Biochemist: Which surface does this nanobody cover on its target, an alphaproteobacterial 3-demethoxyubiquinol 3-hydroxylase?

The target sequence: MDFKERTLNKERIEEIIRVDHAGEHGATAIYKGTLDILNLYGDEETKRIIKEMAEGEKKHVNEFNKLIKDRSIRPTALLPFWKITGYSLGALSAIYGKQAIMACTEAVEEVIDKHYSNQIEELEESGFEKDLLESIKEFHAEEVEHETIARQEGGEASPFISFFKDVVRFGCRGAIKISEKI

The starting nanobody: QVQLQESGGGLVQAGGSLRLSCTTSGFTSSIFVVSWFRQAPGEEREFVGAIYWITGYTYYADSVKGRFTISRDNAKNTFYLQMNSLKTEDTAVYYCAAAKYNVKDLPPPEEYDYWGQGTQVTVSS

The predicted pose of the binder on its target:
């Protein structure tokens, strides 16, 4: 066994778990912000859709909380910031209505979809961490369903909604890069 | 091997109800969506509705929204299409179909990987 290769793989695995932990907490915060507004004056169908997505995320969060604890991995130092930012984004989207909610969700899930796809490829090539790989594949499949549902429920995007999605994508990509390192 | 079998078709009066079943076998975690299609004589297959494999979220064509409901029974490996307030234009052969994971949108009919044999629904006036 190559000690140098094991050390490199351990550090990268910790980065993967750290960023995924942050992402799942961020996504949960987005849904919570959205639901808090929808509970006040949102339509029941939109609330049902988002509530179901949020419930699906609980398994993801619990798994990464467990991995962080069991492997003594440092969570991102920015976790509270991402939670507050996610909550605010979710709540603001809900204030603007169903199309903004679904656009936000679609944009976030699209970034997560690509992010998990890259991690799956990386883990498959390494041959290590088969249990982690299986978990990420399962979570990825669920996030792809969320992305598809959000796209379908959002309908045809206006130029403003399209720009909004671009901003969300850019912000999410940045948050992922920072959370891997910090 | 993935297999799908429809049942429950038949003759029903307009305004009536009918429940179709799609019994599945060999399904794996690679299945993304199970959908119902219908085809009237001389027409192309028309999407009716879908149920996503993991979330169970349902989506319906506008022509049937509010009248048709898709559900599943995991214990029986069966998906259902409950059709209420049936109209003569609902007369068609109904198919269930499944598509594998790796799609971002509901696939068009030609991209579904597995198809059942179809069951005839006839709505009389």

Structural biologist: Mainly one helical face, around target residues A141 to E153, where glutamates lie beside T148 and I149. All three nanobody CDR loops reach it. Numbering is sequential along each chain. Every structure and outcome here is computed, and none comes from an assay.

Biochemist: Call the best design so far the template, with each trial built on it. Would P107T disrupt binding to the target?

Structural biologist: No, it enhances predicted binding. The CDR3 proline has no consistent contact, and threonine only grazes target Q152. Elsewhere, binder N102 settles against target V144, while binder K104 loses its backbone hydrogen bond to target T148 and binder D105 its salt bridge with target R151. Removing proline may let the loop reseat, though the contacts don't clearly explain the gain. T107 enters the template.

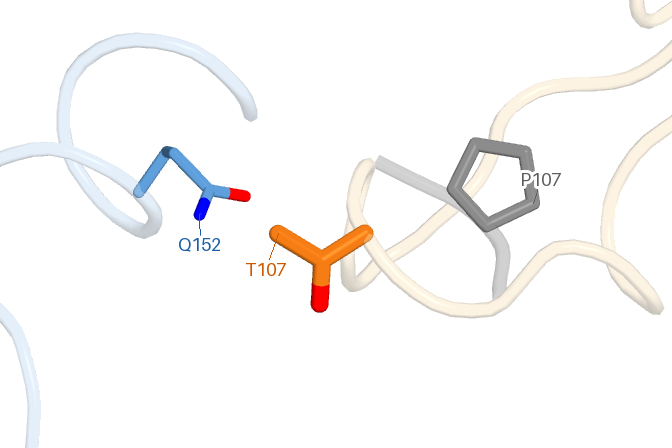
P107T beside target Q152, with the old binder laid onto the new pose, the old side chain gray, the new one orange and target residues blue. Throughout, dashed lines are the polar contacts of just the one model drawn; the description keeps to bonds found in a majority of the models.

Biochemist: What would you expect T55H+N102L to do to the strength of binding?

Structural biologist: Probably weaken it greatly. In CDR2, T55 rests against target E142 and E145 and hydrogen-bonds to E145 through both backbone and side chain. In CDR3, N102 touches target V144. The variant cannot be placed reliably, so its contacts are unknown. Histidine may fit poorly where a small hydroxyl serves, but either mutation could be responsible.

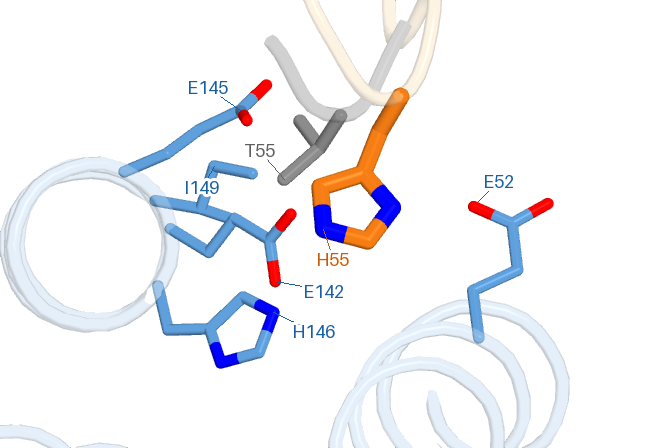
T55H with target E52, E142, E145, H146 and I149.

Biochemist: Does the D105N variant enhance binding?

Structural biologist: No, predicted binding is essentially unaltered. Aspartate and asparagine at this CDR3 position both just brush target Q152. With the salt bridge already gone, the charge seems to matter little. The template keeps D105.

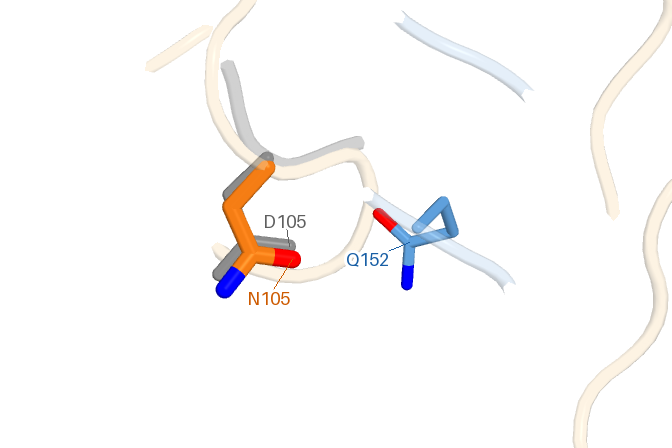
D105N beside target Q152.

Biochemist: Give a verdict on Y57M+K104Y: tighter, looser, or the same?

Structural biologist: Tighter, as modelled. In CDR2, Y57 lies against target I49 and I149 and hydrogen-bonds to E153. Methionine gives up that bond but keeps both isoleucines and adds target E52 and M53, so a flexible, nonpolar chain may suit this patch. In CDR3, Y104 leans on target R151 as lysine does, without bringing a like charge, and adds a backbone hydrogen bond to target Q152. Both mutations are kept, and neither can take sole credit.

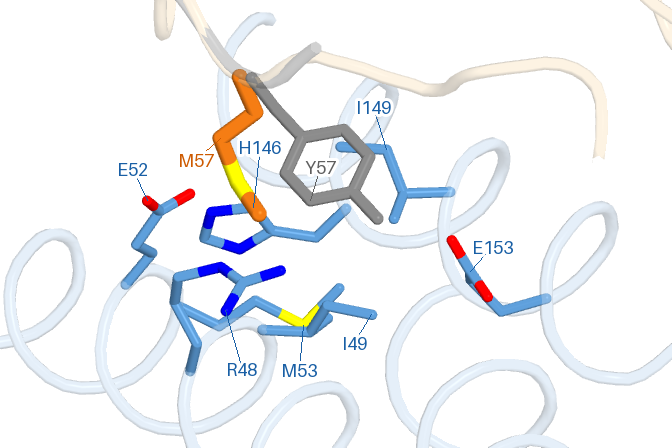
Y57M among target I49, E52, M53, I149 and E153.

Biochemist: Would F32I+Y52K disrupt binding?

Structural biologist: Yes, the prediction is severe disruption. F32 in CDR1 covers target V144, E145 and T148, while Y52 in CDR2 covers target E145, T148 and I149. No trustworthy arrangement emerges for the variant. Lysine might look attractive near a glutamate, but losing both rings probably removes too much packing against the helix.

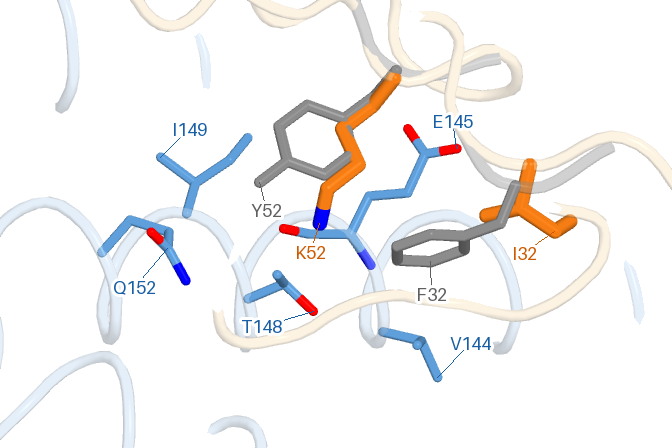
F32I+Y52K laid onto the earlier design's pose, near target V144, E145, T148 and I149.

Biochemist: What should Y52F do to binding, if anything?

Structural biologist: Strengthen it, by prediction. Phenylalanine meets the same target residues, E145, T148 and I149, and binder L106 now reaches target T148. Only a hydroxyl is removed, which suggests that this spot prefers a wholly nonpolar ring, perhaps because burying a hydroxyl costs it its water. F52 joins the template.

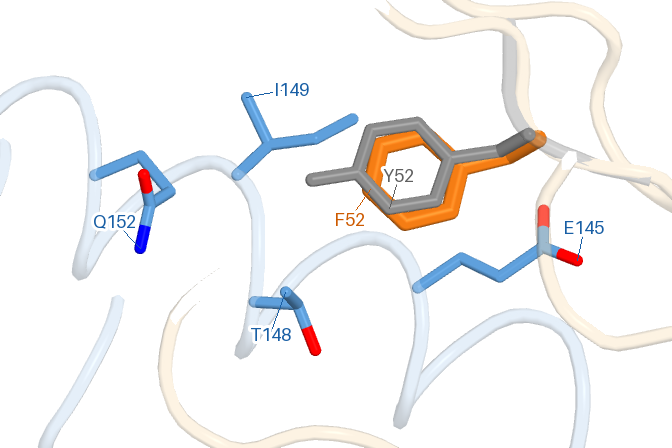
Y52F against target E145, T148, I149 and Q152.

Biochemist: Does L106I enhance binding?

Structural biologist: No, computed binding stays about level. This CDR3 leucine touches target T148 and Q152, whereas isoleucine, branching nearer the backbone, retains only Q152. A similarly sized hydrophobic side chain appears sufficient. L106 stays.

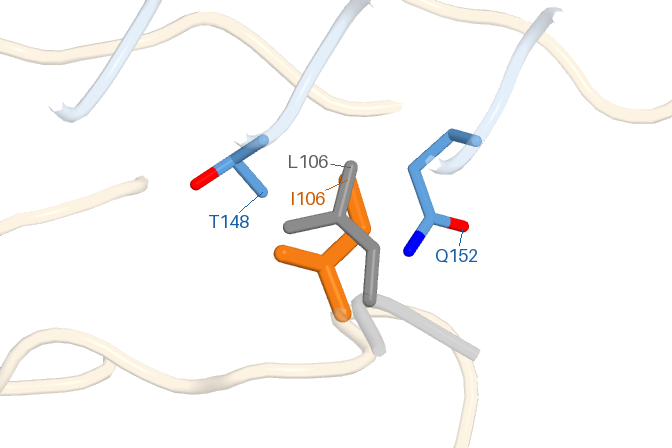
L106I beside target T148 and Q152.

Biochemist: Tighter, looser, or the same for F52I+D105I?

Structural biologist: Much looser in the prediction, and the nanobody sits differently. Where F52 lies firmly on the helix, I52 only skims target A141 and E145. Binder D105, which in this template hydrogen-bonds to target Q152, becomes an isoleucine against target E147 and R151. Losing the ring may unseat the interface, but the two effects cannot be separated.

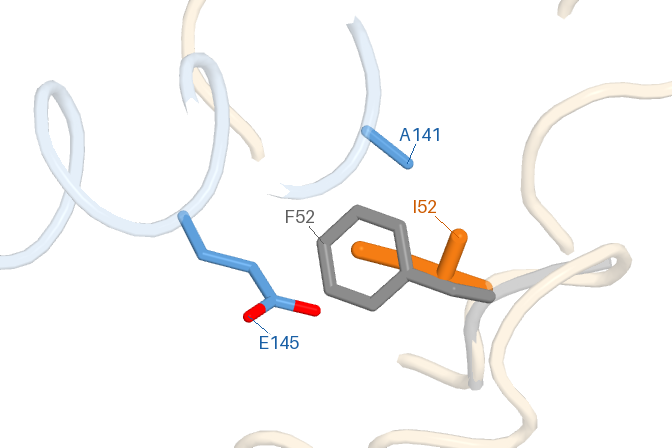
F52I near target A141 and E145, with the old binder laid onto the new pose.

Biochemist: Would L106Q disrupt binding?

Structural biologist: Yes, it is predicted to weaken. Glutamine hydrogen-bonds to target Q152 but gives up leucine's packing on T148 and Q152. Binder F32 also loses target T148, and binder N102 loses target V144. Since isoleucine is tolerated, I infer that nonpolar bulk is worth more here than a hydrogen bond.

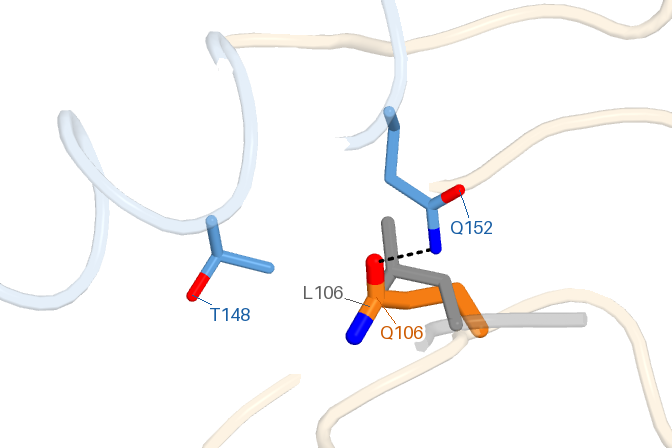
L106Q beside target T148 and Q152.

Biochemist: What do you expect from F32I+T55Y?

Structural biologist: I expect far weaker binding. I32 hardly reaches target V144 and lacks the ring's contacts with E145 and T148. Y55 spreads onto target G56 and H146 and keeps the backbone bond to E145, but threonine's side-chain bond disappears. Among other shifts, binder Y101 gains target H140 and binder N102 loses target V144. The added contacts apparently cannot repay the losses.

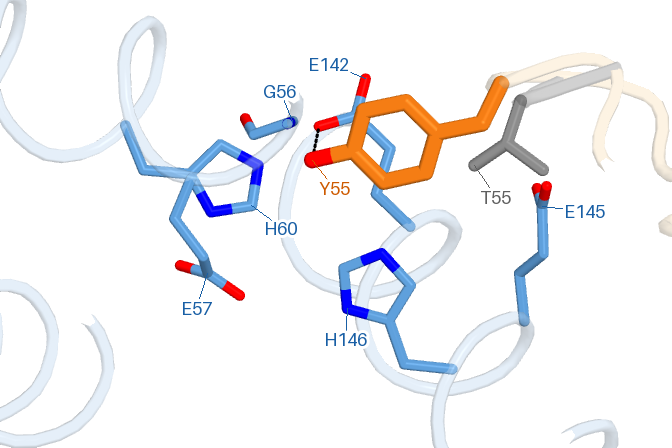
T55Y among target G56, E142, E145 and H146.

Biochemist: Does the F32E+F52Y variant enhance binding?

Structural biologist: No, it sharply reduces predicted binding. Y52 keeps the ring's contacts, but E32 makes only glancing contact with target V144, E145 and T148, and binder N102 comes off V144. Restoring tyrosine undoes an earlier gain. Glutamate probably adds to the damage by replacing a broad ring with a negative charge near target E145.

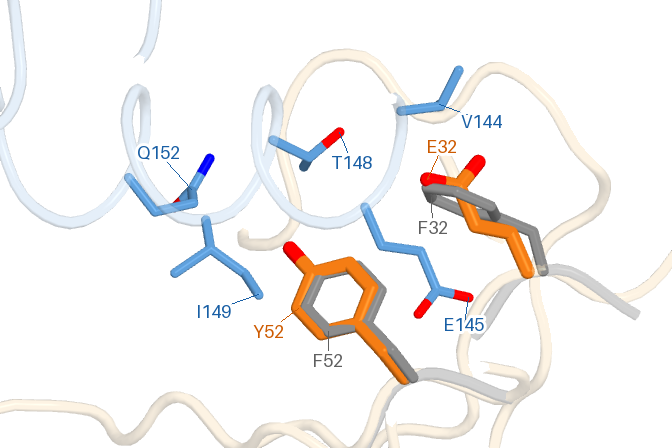
F32E+F52Y with target V144, E145, T148 and I149.

Biochemist: Your verdict on I54A+N102P?

Structural biologist: Tighter, according to the model. In CDR2, I54 contacts target E142 and E145. Alanine sits against A141 and E142 instead and preserves the backbone hydrogen bond to E145, so a large side chain seems unnecessary. P102 touches target V144 as asparagine does, and may stiffen CDR3 in a useful shape. Either could supply the gain, and both enter the template.

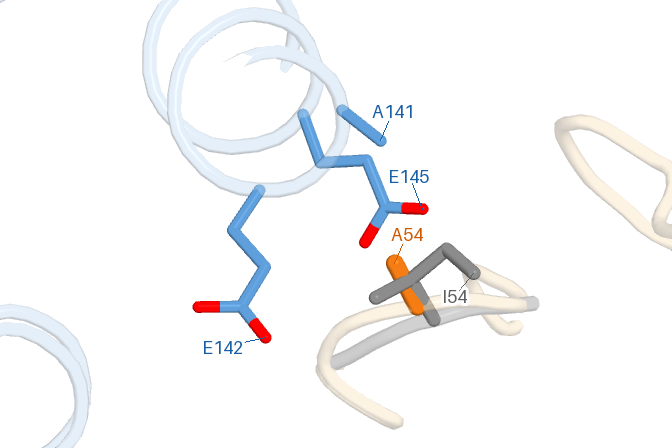
I54A beside target A141, E142 and E145.

Biochemist: Would Y59W+Y104R disrupt binding?

Structural biologist: No, modelled binding looks undisturbed. In CDR2, W59 keeps tyrosine's packing on target Q152 and E153 and adds a hydrogen bond to E153. R104 still lies against target R151, but loses the backbone bond that Y104 now makes to it and brings two positive charges together. Gain and cost may cancel, or both may be small. Neither mutation is kept.

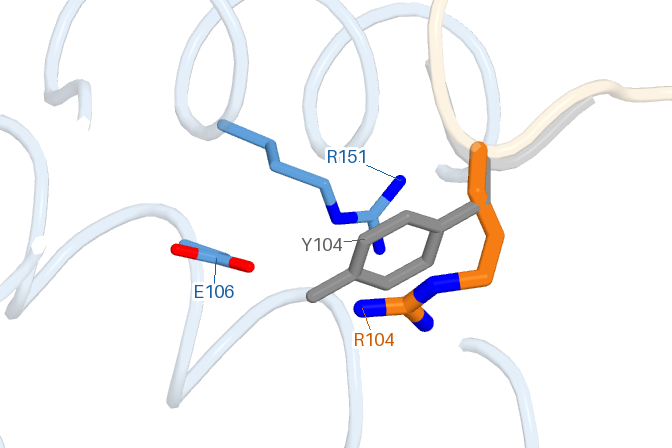
Y104R near target E106 and R151.

Biochemist: How would T55R+Y59L affect the strength of binding?

Structural biologist: It is expected to fall steeply. R55 reaches the backbone of target E52 and touches G56 and E142, but abandons both hydrogen bonds to E145. L59 contacts target I149 and Q152, leaving E153. CDR3 gains contacts, while binder F32 loses target T148 and binder A54 loses target A141. Positive charge near this acidic surface seems no substitute for threonine's fit, although Y59L may share the blame.

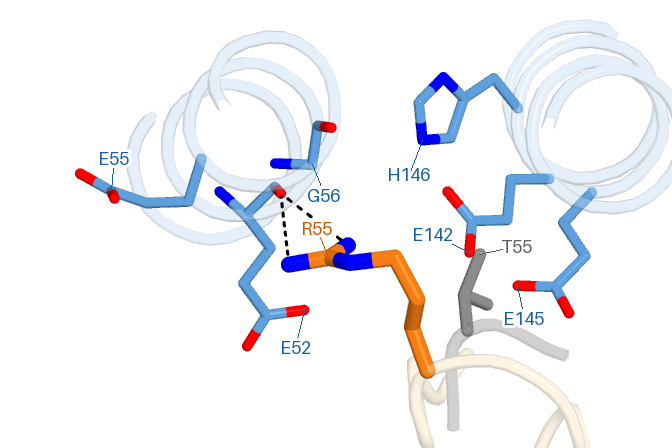
T55R among target E52, G56, E142 and E145.

Biochemist: Does V103T+L106Q enhance binding?

Structural biologist: No, predicted binding drops a long way. At CDR3 position 103, valine and threonine alike only graze target T148 and R151. Q106 scarcely meets target T148 and Q152, where leucine fits closely. L106Q is unfavorable alone in an earlier template, so it probably contributes. The contacts don't show what V103T adds.

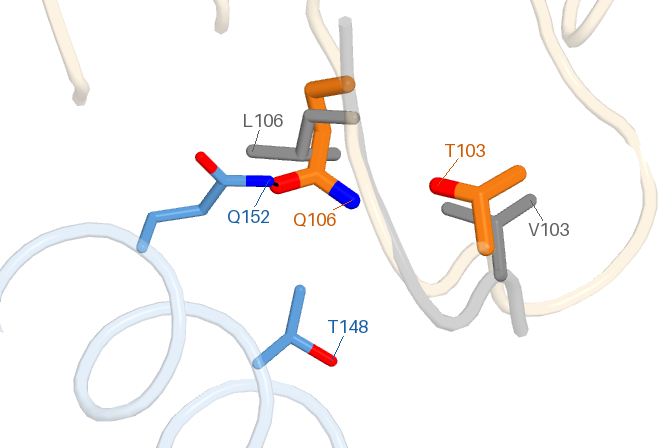
V103T+L106Q near target T148 and Q152.

Biochemist: Is F52Y+A54Y tighter, looser, or the same?

Structural biologist: Far looser, as computed. Y52 exchanges packing on target T148 for a hydrogen bond. Y54 keeps the backbone bond to target E145 but leaves E142. In CDR3, Y104 gains target T148 while L106 loses it, and the hydrogen bonds to target R151 and Q152 vanish. The hydroxyl and added bulk in CDR2 may disturb how the neighboring loop sits.

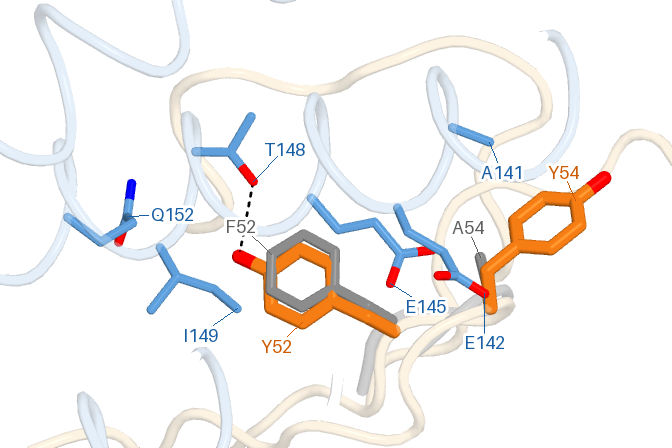
F52Y+A54Y with target A141, E142, E145, T148 and I149.

Biochemist: Would F52N disrupt binding?

Structural biologist: Yes, drastically in the prediction. The variant has no dependable placement on the target. Small, polar asparagine presumably cannot replace a ring spanning target E145, T148 and I149. As a single mutation, it is the clearest evidence that the interface depends on this position.

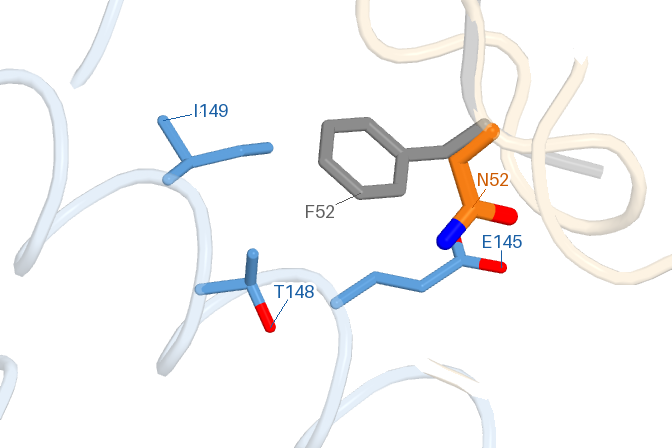
F52N laid onto the earlier design's pose, beside target E145, T148 and I149.

Biochemist: Which design comes out best overall?

Structural biologist: The template carrying Y52F+I54A+Y57M+N102P+K104Y+P107T. It is predicted to bind far better than the starting nanobody, with a confidently modelled interface.

Its sequence: QVQLQESGGGLVQAGGSLRLSCTTSGFTSSIFVVSWFRQAPGEEREFVGAIFWATGMTYYADSVKGRFTISRDNAKNTFYLQMNSLKTEDTAVYYCAAAKYPVYDLTPPEEYDYWGQGTQVTVSS

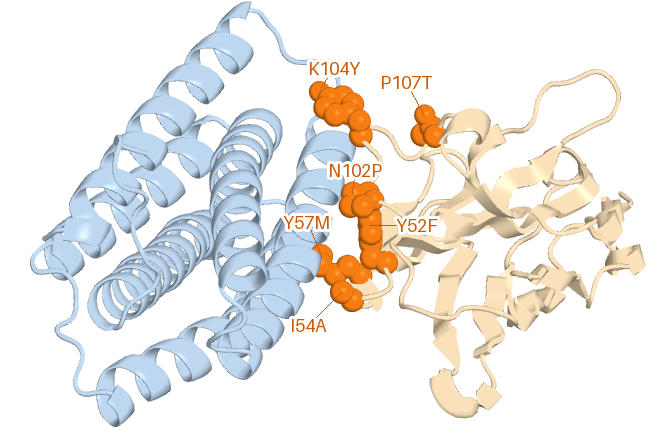
The whole final complex, with the target pale blue, the binder pale orange and side chains that differ from the start as orange spheres.

Biochemist: So what does this target want from a binder?

Structural biologist: The predictions favor nonpolar packing along target V144, T148 and I149, together with hydrogen bonds to target E145. On the binder, that means phenylalanine at 52 and probably at 32, although 32 only ever changes alongside another position. The backbones of W53, A54 and T55, plus the T55 hydroxyl, hold the glutamate. Position 106 does best with leucine or isoleucine.

Around that core, the favored binder residues come as pairs: M57 with Y104, and A54 with P102. Threonine is preferred over proline at 107. Binder Y59 covers target Q152 and E153, and framework K65 forms a salt bridge with target E45, whose value no trial isolates.

The predictions argue against removing the ring at 52, adding a hydroxyl to it, or putting glutamine at 106. Paired mutations also warn against replacing F32 or putting bulky residues at 55. On this surface, a new hydrogen bond is no assurance of a gain when it costs close packing.